The target is bacterial alkyl hydroperoxide reductase E.

Target sequence: MGDMLQPNTPAPDFTLNDGEGQPVKLSDYRGKNVVLAFYPADWSRVCTSQLSLYQETLDEIRSQDAEVLAVSVDGRESHRAWAAQQNITFPLLSDFWPHGGVAQQYGVFLDQFGISNRALFFIDKQGVIRDTWVGEHPGISPGLNIVFNALKRLQEDGHGG

Starting minibinder sequence: DKMTPEEIRDEMLRLVEAADYDGLKEVLKYVKEEYGDNYSEELKLAFFEVLGKLMDAFFDALENGEDPEPVMTFYINHFLENN

The predicted pose of the binder on its target:
């Protein structure tokens, strides 16, 4: 497994299915900022709290010309059921097969545990990672200030873009 | 008497709370023997809820400096392989 990708590197492209089985390709988001959120698993307390906060503030995130994509190794049936229960409207993407393949590309897959660590990548409108966050362990959740501070920097750096 | 999905859910959750992974293994064996691959929506949701509780236990072990291997070995062997 490689090290976590660093700011100022191109975000590796991928295509993953959402809970409805529709392919979602990262490069289709060129022209928008992207909050790419890797998380350990659906249904857990910490993951629910984190993603519910993103849903509650989704309009504010989108006001920064950004979209949220969340990725875990769960299958799309789990994602669909969980999104319905939690009223989440941004894509939950299945990194199930090859198992953790995208998390490995981003350097956030925990081989020992077969899941993604909790990590954020803030990707600008040209598909370049400009900010990252990773928890000391997967049970640690970033505060919303981490998200909005990074989005503010993307808007400032993307001046004229 | 065949356990209902609700009874299976409640028993699995109790066993997760008790960190009784040998007991969880026996319930999963029972479910496979009694239901095979024919899982109702109610039973699938019960498994999802249990997966969430196993992950909660994993996070708690990490936070408390406890050994996370028993819960994650069970999770990997019994849920990731049977997705």
């Amino acid at each position: 497994m490689g090290d976590m990708l660093q700011p100022n590197t191109p975000a590796p492209d991928f295509t993953l299915n959402d809970g409805e089985g529709q392919p979602v390709k990262l490069s289709d988001y060129r022209g928008k900022n992207v909050v790419l959120a890797f998380y350990p698993a659906d249904w857990s307390r910490v993951c629910t709290s984190q993603l519910s906060l993103y849903q509650e503030t989704l309009d504010e995130i989108r006001s920064q010309d950004a979209e949220v994509l969340a990725v875990s190794v769960d299958g799309r049936e789990s994602h669909r059921a969980w999104a319905a229960q939690q009223n989440i409207t941004f894509p939950l993407l299945s990194d199930f097969w090859p198992h953790g393949g995208v998390a490995q590309q981003y350097g956030v897959f925990l081989d020992q545990f077969g899941i993604s660590n909790r990590a954020l990548f803030f990707i600008d409108k040209q598909g370049v990672i400009r900010d990252t966050w990773v928890g000391e362990h997967p049970g640690i959740s970033p505060g919303l200030n981490i998200v909005f501070n990074a989005l503010k920097r993307l808007q400032e750096d993307g001046h004229g873009g | 008497d065949k356990m209902t999905p609700e009874e299976i859910r409640d028993e699995m959750l109790r066993l997760v709370e008790a960190a009784d992974y040998d007991g969880l293994k026996e319930v999963l064996k029972y479910v496979k023997e009694e239901y095979g691959d024919n899982y109702s929506e109610e039973l699938k949701l019960a498994f999802f809820e249990v997966l969430g509780k196993l992950m909660d236990a994993f996070f708690d072990a990490l936070e408390n400096g406890e050994d996370p291997e028993p819960v994650m070995t069970f999770y990997i062997n019994h849920f990731l392989e049977n997705n």

All structures and binding outcomes here are computed predictions, and none has been checked by experiment.

## Design 1

Q: What do G52E and D56S in the binder's helix 3, with L80I in helix 4, do to the starting design?

A: Predicted binding is greatly reduced, and the binder cannot be placed reliably. Its Asp56 originally forms a salt bridge with target Arg45, which serine cannot do. Binder Gly52 grazes target Asp42, Trp43 and Ser44, so glutamate may lack room there. The starting design remains the running best.

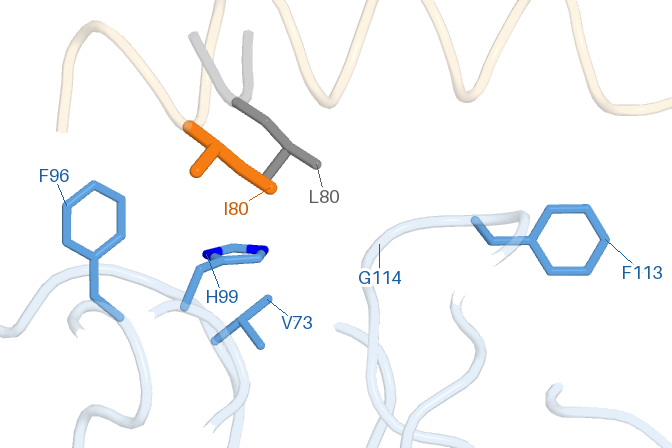
L80I near target Phe96, His99 and Gly114, with the old side chain gray, the new one orange and target residues blue. Here and below, any dashes link polar atoms that lie close in one sampled model; the description keeps to bonds found in a majority of the models.

## Design 2

Q: How does the binder fare with D56Y, F59Y and E63M, all in helix 3?

A: It is a far poorer predicted binder, with no trustworthy bound arrangement. The mutations remove the charge paired with target Arg45 and the glutamate hydrogen-bonded to target His137. They also add a hydroxyl to the ring lying against target Pro40, Val46 and Cys47. Any of these could contribute.

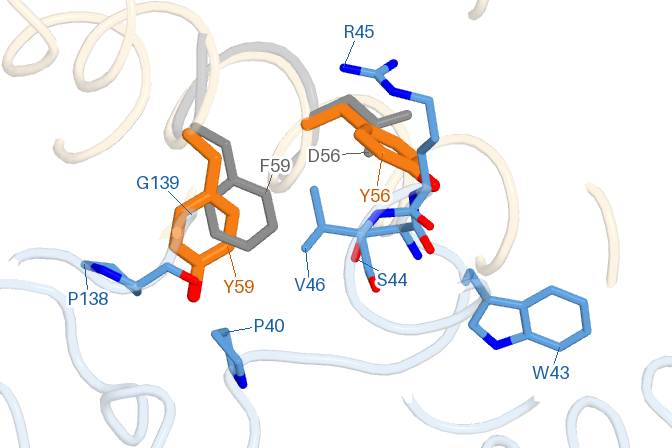
F59Y and D56Y laid onto the earlier pose, near target Pro40, Arg45 and Val46.

## Design 3

Q: What follows from E26A and E34D in helix 2, together with L51Q in helix 3?

A: Predicted binding is improved, and all three mutations enter the running best. Binder Leu51 has no steady partner, whereas Gln51 hydrogen-bonds to target Asp74 and the backbone of target Asp42. An amide suits these polar groups and is the likeliest source of the gain, since positions 26 and 34 make no lasting contact, but L51Q is not tested alone.

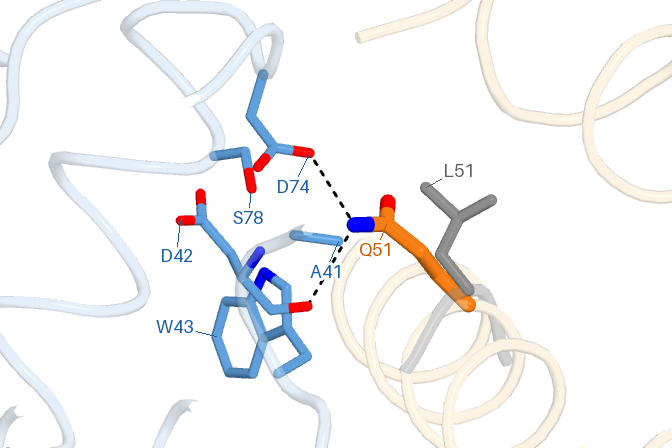
L51Q beside target Asp42, Trp43 and Asp74.

## Design 4

Q: What happens when Q51F is combined with Y75F and L80V in helix 4?

A: The result is a much poorer predicted binder than design 3. Phenylalanine gives up the hydrogen bonds of binder Gln51, a plausible cost. Binder Val80 loses leucine's contact with target Gly114 and only brushes His99. New packing of binder Phe75 on target Ile115, and of binder Leu45 on target Trp43, does not compensate.

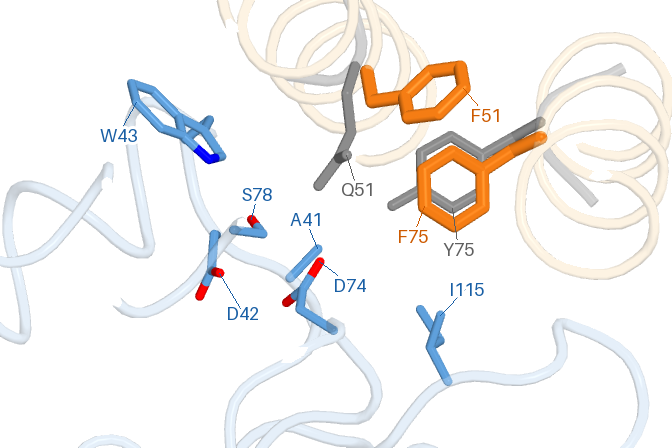
Q51F and Y75F with target Asp42, Asp74 and Ile115.

## Design 5

Q: How do the hydrophobic exchanges F58I and L62M in helix 3 and I76L in helix 4 turn out?

A: They reduce predicted binding. Binder Phe58 rests against target Phe113 and Pro138, while the smaller Ile58 holds neither. Binder Met62 adds a contact with Phe113 and Leu76 keeps one, but binder Phe59 parts from target Cys47. The reach of the ring at 58 may be what is missed.

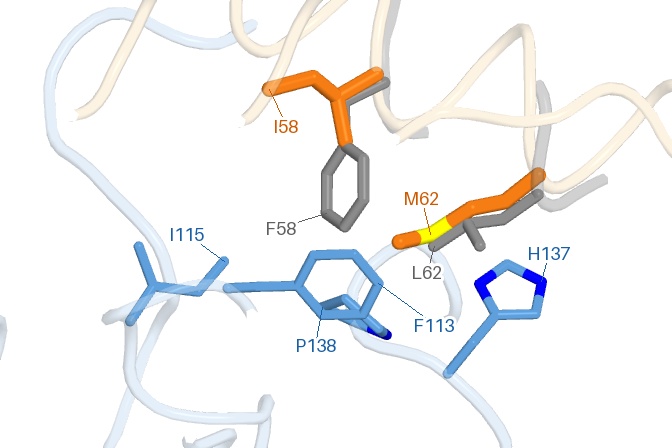
L62M and F58I near target Phe113, His137 and Pro138.

## Design 6

Q: What is the effect of G52I and F59L in helix 3, plus P68A in helix 4?

A: Predicted binding is sharply reduced, and no dependable complex emerges. In the running best, binder Phe59 nestles among target Pro40, Val46, Cys47, Pro138 and Gly139, and binder Pro68 meets target Phe113. Leucine may underfill that largely nonpolar pocket, while a branched side chain at 52 may crowd the target.

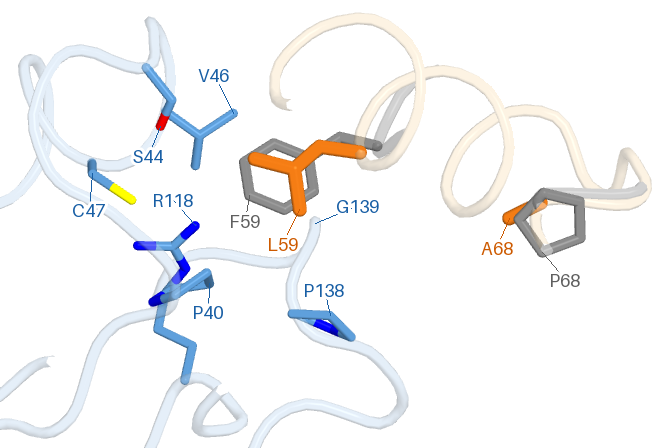
F59L and P68A, with target Pro40, Val46, Cys47 and Pro138.

## Design 7

Q: Where do V16I in helix 1 and F48Y and G52Q in helix 3 lead?

A: They give a far poorer predicted binder. Position 16 stays off the interface, and binder Tyr48 keeps the contacts with target Trp43, Ser78 and Ala81. Binder Gln52 now presses on target Trp43 and Ser44, while binder Met55, Asp56 and Phe59 lose packing on target Ile115, Ser44 and Cys47, respectively. Bulk at 52 may prop the helix away.

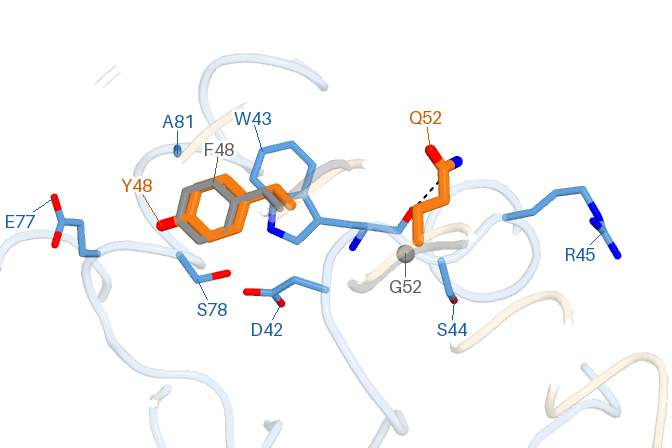
F48Y and G52Q beside target Trp43, Ser44, Ser78 and Ala81.

## Design 8

Q: How does Q51H perform alongside M72W and L80H in helix 4?

A: Predicted binding is reduced. Binder His51 retains a hydrogen bond to target Asp74 and touches Ala41, but drops the bond to the Asp42 backbone. Binder Trp72 spans target Phe113 and Ile115, possibly displacing binder Pro68 and Ile76, which both leave Phe113. Binder His80 finds no stable partner.

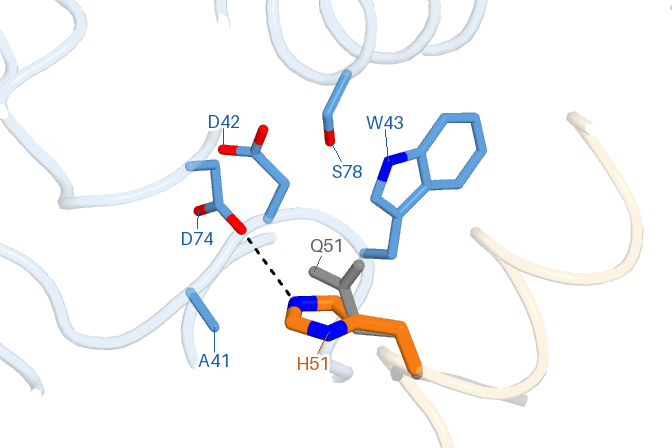
Q51H with target Ala41, Asp42 and Asp74.

## Design 9

Q: What comes of K44F and Q51K in helix 3, with E81K in the binder's final loop?

A: Predicted binding is essentially unchanged, so design 3 stays the running best. Binder Phe44 loses lysine's salt bridge to target Glu77, while binder Lys51 trades glutamine's hydrogen bonds for a salt bridge to target Asp74. These effects may offset each other. Position 81 has no steady contact in either form.

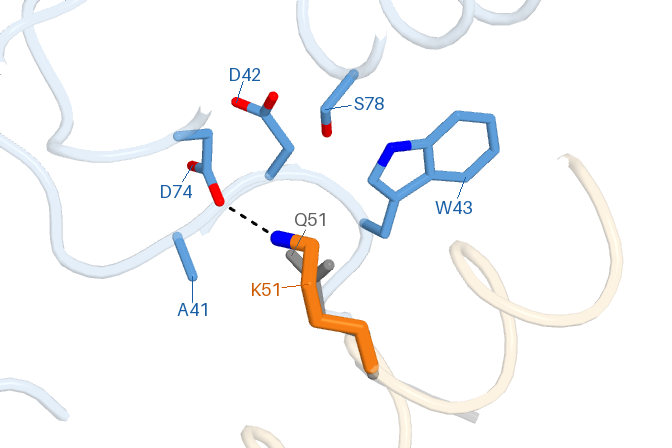
Q51K near target Asp42 and Asp74.

## Design 10

Q: What about D1S at the binder's N-terminus, Y30E in helix 2 and K53A in helix 3?

A: This is a better predicted binder, and it becomes the running best with all three mutations. None of these positions steadily touches the target before or after. Binder Leu45 gains packing against target Trp43, but the contacts do not show how the mutations help.

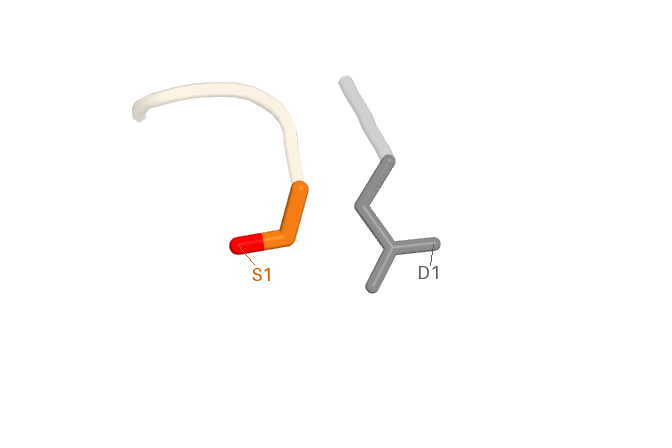
D1S, with no target residue close enough to draw.

## Design 11

Q: How does the interface respond to F58W and L62Y in helix 3 and I76V in helix 4?

A: Compared with design 10, predicted binding is greatly reduced. Each new side chain keeps its predecessor's partners among target Phe113, Ile115, His137 and Pro138. However, binder Met55 loses Ile115, which binder Tyr75 picks up, and binder Pro68 loses Phe113. The larger rings may disturb their neighbours, though the contacts hardly explain so large a drop.

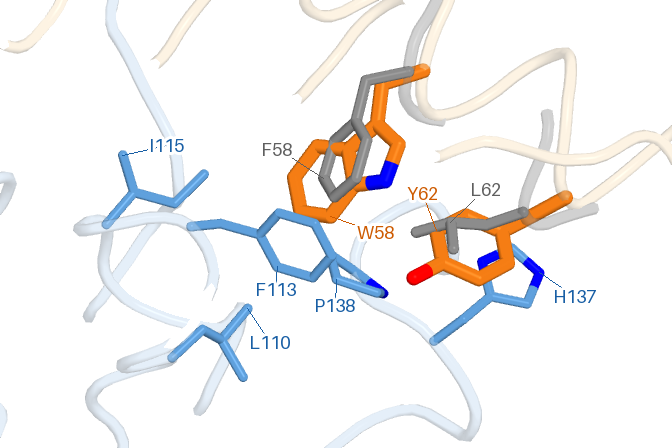
F58W and L62Y against target Phe113, Ile115, His137 and Pro138.

## Design 12

Q: What results from K44R and F59Y in helix 3, joined by L80S in helix 4?

A: The design is a poorer predicted binder. Binder Arg44 preserves the salt bridge to target Glu77. Binder Tyr59 gains hydrogen bonds to target Ser44 and Arg118 but leaves Cys47, and binder Ser80 forfeits leucine's packing on target His99 and Gly114. Lost packing or the cost of burying a hydroxyl may outweigh the gains, which include a salt bridge from binder Asp60 to target Arg45.

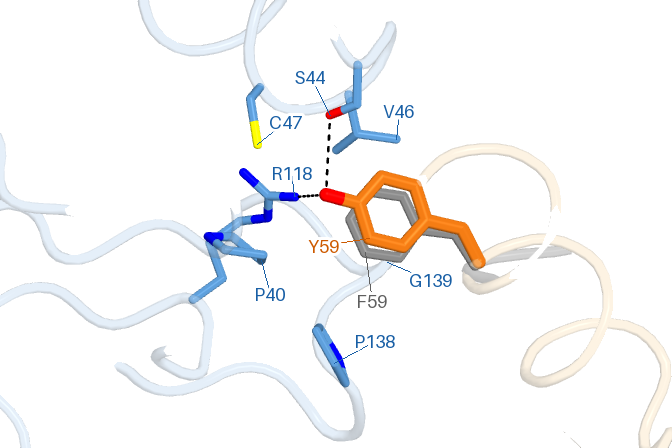
F59Y among target Ser44, Val46, Cys47 and Arg118.

## Design 13

Q: What do E41Y and L45E in helix 3 and Y75H in helix 4 bring?

A: Together they reduce predicted binding. Replacing binder Glu41 removes a like charge near target Glu77, which should be welcome. Yet binder Glu45 only skims target Trp43, where leucine packs, and a carboxylate probably suits that ring less. Binder His75 makes no lasting contact, and binder Gln51 loses its bond to the target Asp42 backbone.

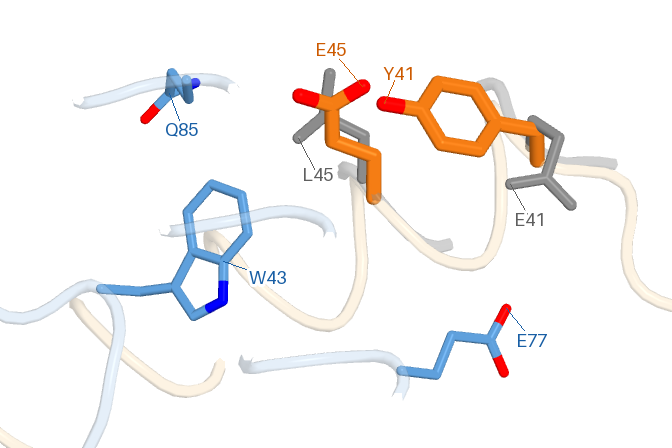
L45E and E41Y near target Trp43, Glu77 and Gln85.

## Design 14

Q: How do F48T and L62T in helix 3 play out with M72L in helix 4?

A: Predicted binding is much reduced, and the binder shifts on the target. Its Thr48 keeps target Trp43 and Ser78 but misses Glu77 and Ala81, and its Thr62 no longer reaches target Pro138. Binder Leu72 still meets target Phe113. Some new contacts form, but binder Lys44, Gln51 and Met55 each lose an interaction. The short threonines may fail to hold helix 3 in place.

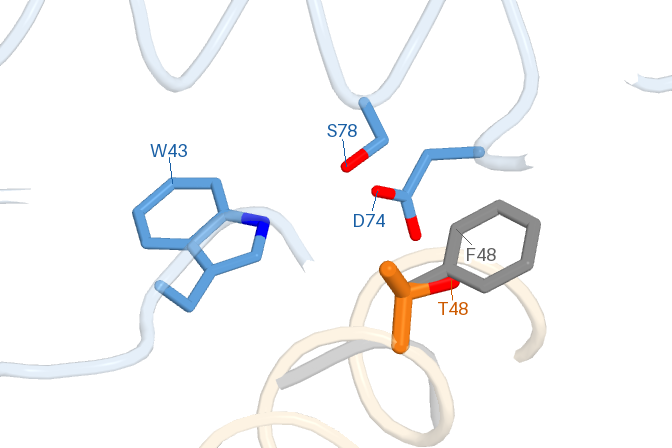
F48T near target Trp43, Asp74 and Ser78, with the old binder laid onto the new pose.

## Design 15

Q: What happens with D56A, F58Q and L62Y along helix 3?

A: A far poorer predicted binder results, and its position on the target is uncertain. Alanine cannot reproduce the polar bonds from binder Asp56 to target Ser44 and Arg45. Glutamine at 58 offers a polar group to the nonpolar target residues Phe113, Ile115 and Pro138. Both are plausible costs, as is extra bulk at 62.

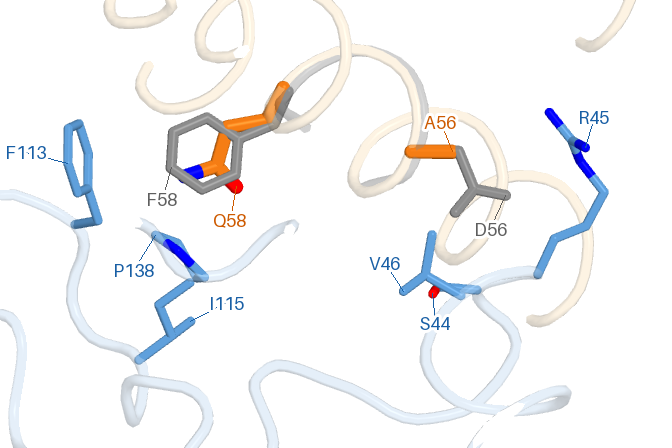
D56A and F58Q laid onto the earlier pose, near target Ser44, Arg45 and Phe113.

## Design 16

Q: How does a binder carrying F48Q, M55G and F58Y in helix 3 compare?

A: Its predicted binding is steeply reduced, leaving no reliable complex to inspect. The ring that covers target Trp43 is gone, as is the methionine lying on target Ala41, Ser44 and Ile115. Glycine may also loosen the helix. The part played by the hydroxyl at 58 cannot be separated out.

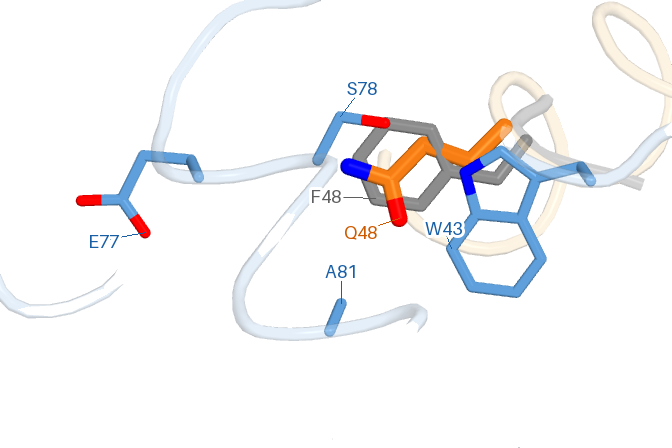
F48Q with target Trp43, Glu77, Ser78 and Ala81.

## Design 17

Q: What is the outcome of D56S, F58Y and L62M in helix 3?

A: It is a much poorer predicted binder. Binder Ser56 keeps the backbone hydrogen bond to target Arg45 but loses the salt bridge and the contacts with Ser44. Binder Asp60 pairs with Arg45 instead, suggesting that a nearby acid is not enough. Binder Met62 keeps leucine's partners, but binder Tyr58, Glu63 and Pro68 lose target Ile115, His137 and Phe113, respectively, so the cause may be shared.

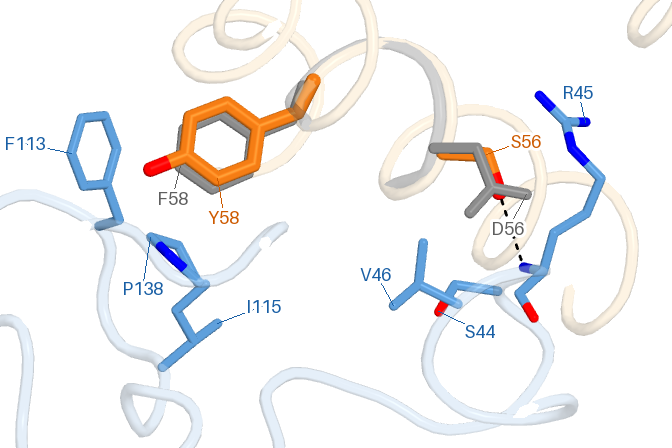
D56S and F58Y beside target Ser44, Arg45, Phe113 and Ile115.

## Design 18

Q: What do F48T, M55D and F59S in helix 3 do?

A: They greatly reduce predicted binding, and no convincing placement is found. Three large nonpolar side chains become smaller and polar, probably uncovering target Trp43, Ile115 and the pocket around Val46. Aspartate at 55 would also put a charge against a mostly nonpolar surface.

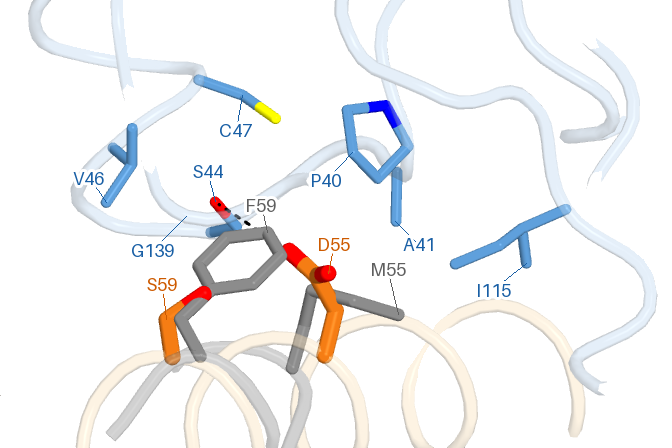
M55D and F59S near target Ala41, Val46, Cys47 and Ile115.

## What the target wants

The best predicted binder overall is design 10, which carries D1S, E26A, Y30E, E34D, L51Q and K53A.

Final sequence: SKMTPEEIRDEMLRLVEAADYDGLKAVLKEVKEDYGDNYSEELKLAFFEVQGALMDAFFDALENGEDPEPVMTFYINHFLENN

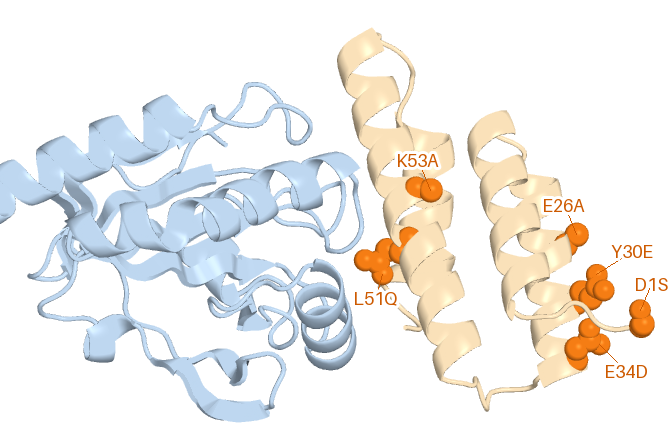
The final complex, with the target pale blue, the binder pale orange and side chains that differ from the start as orange spheres.

Because the mutations come in groups, preferences at single positions are inferences. The predictions favor a nonpolar face on binder helix 3: Leu45 and Phe48 against target Trp43, Met55 against target Ala41 and Ile115, Phe58 and Leu62 around target Pro138, and Phe59 in the target pocket lined by Pro40, Val46 and Cys47. From helix 4, binder Pro68, Met72 and Ile76 gather on target Phe113, while binder Leu80 covers target His99 and Gly114.

They also favor well-placed polar groups. Binder Asp56 supplies both charge and hydrogen bonds for target Ser44 and Arg45. Binder position 51 suits a partner for target Asp74, such as glutamine or possibly lysine. Binder Lys44 and Glu63 pair with target Glu77 and His137, though the lysine appears replaceable.

The predictions argue against adding bulk at binder Gly52, removing the acid at 56, or making the central nonpolar residues small or polar. Designs with larger rings at 58, 59, 62 or 72 also fare worse, even when they add contacts, so each new contact should be weighed against what the rest of the interface loses.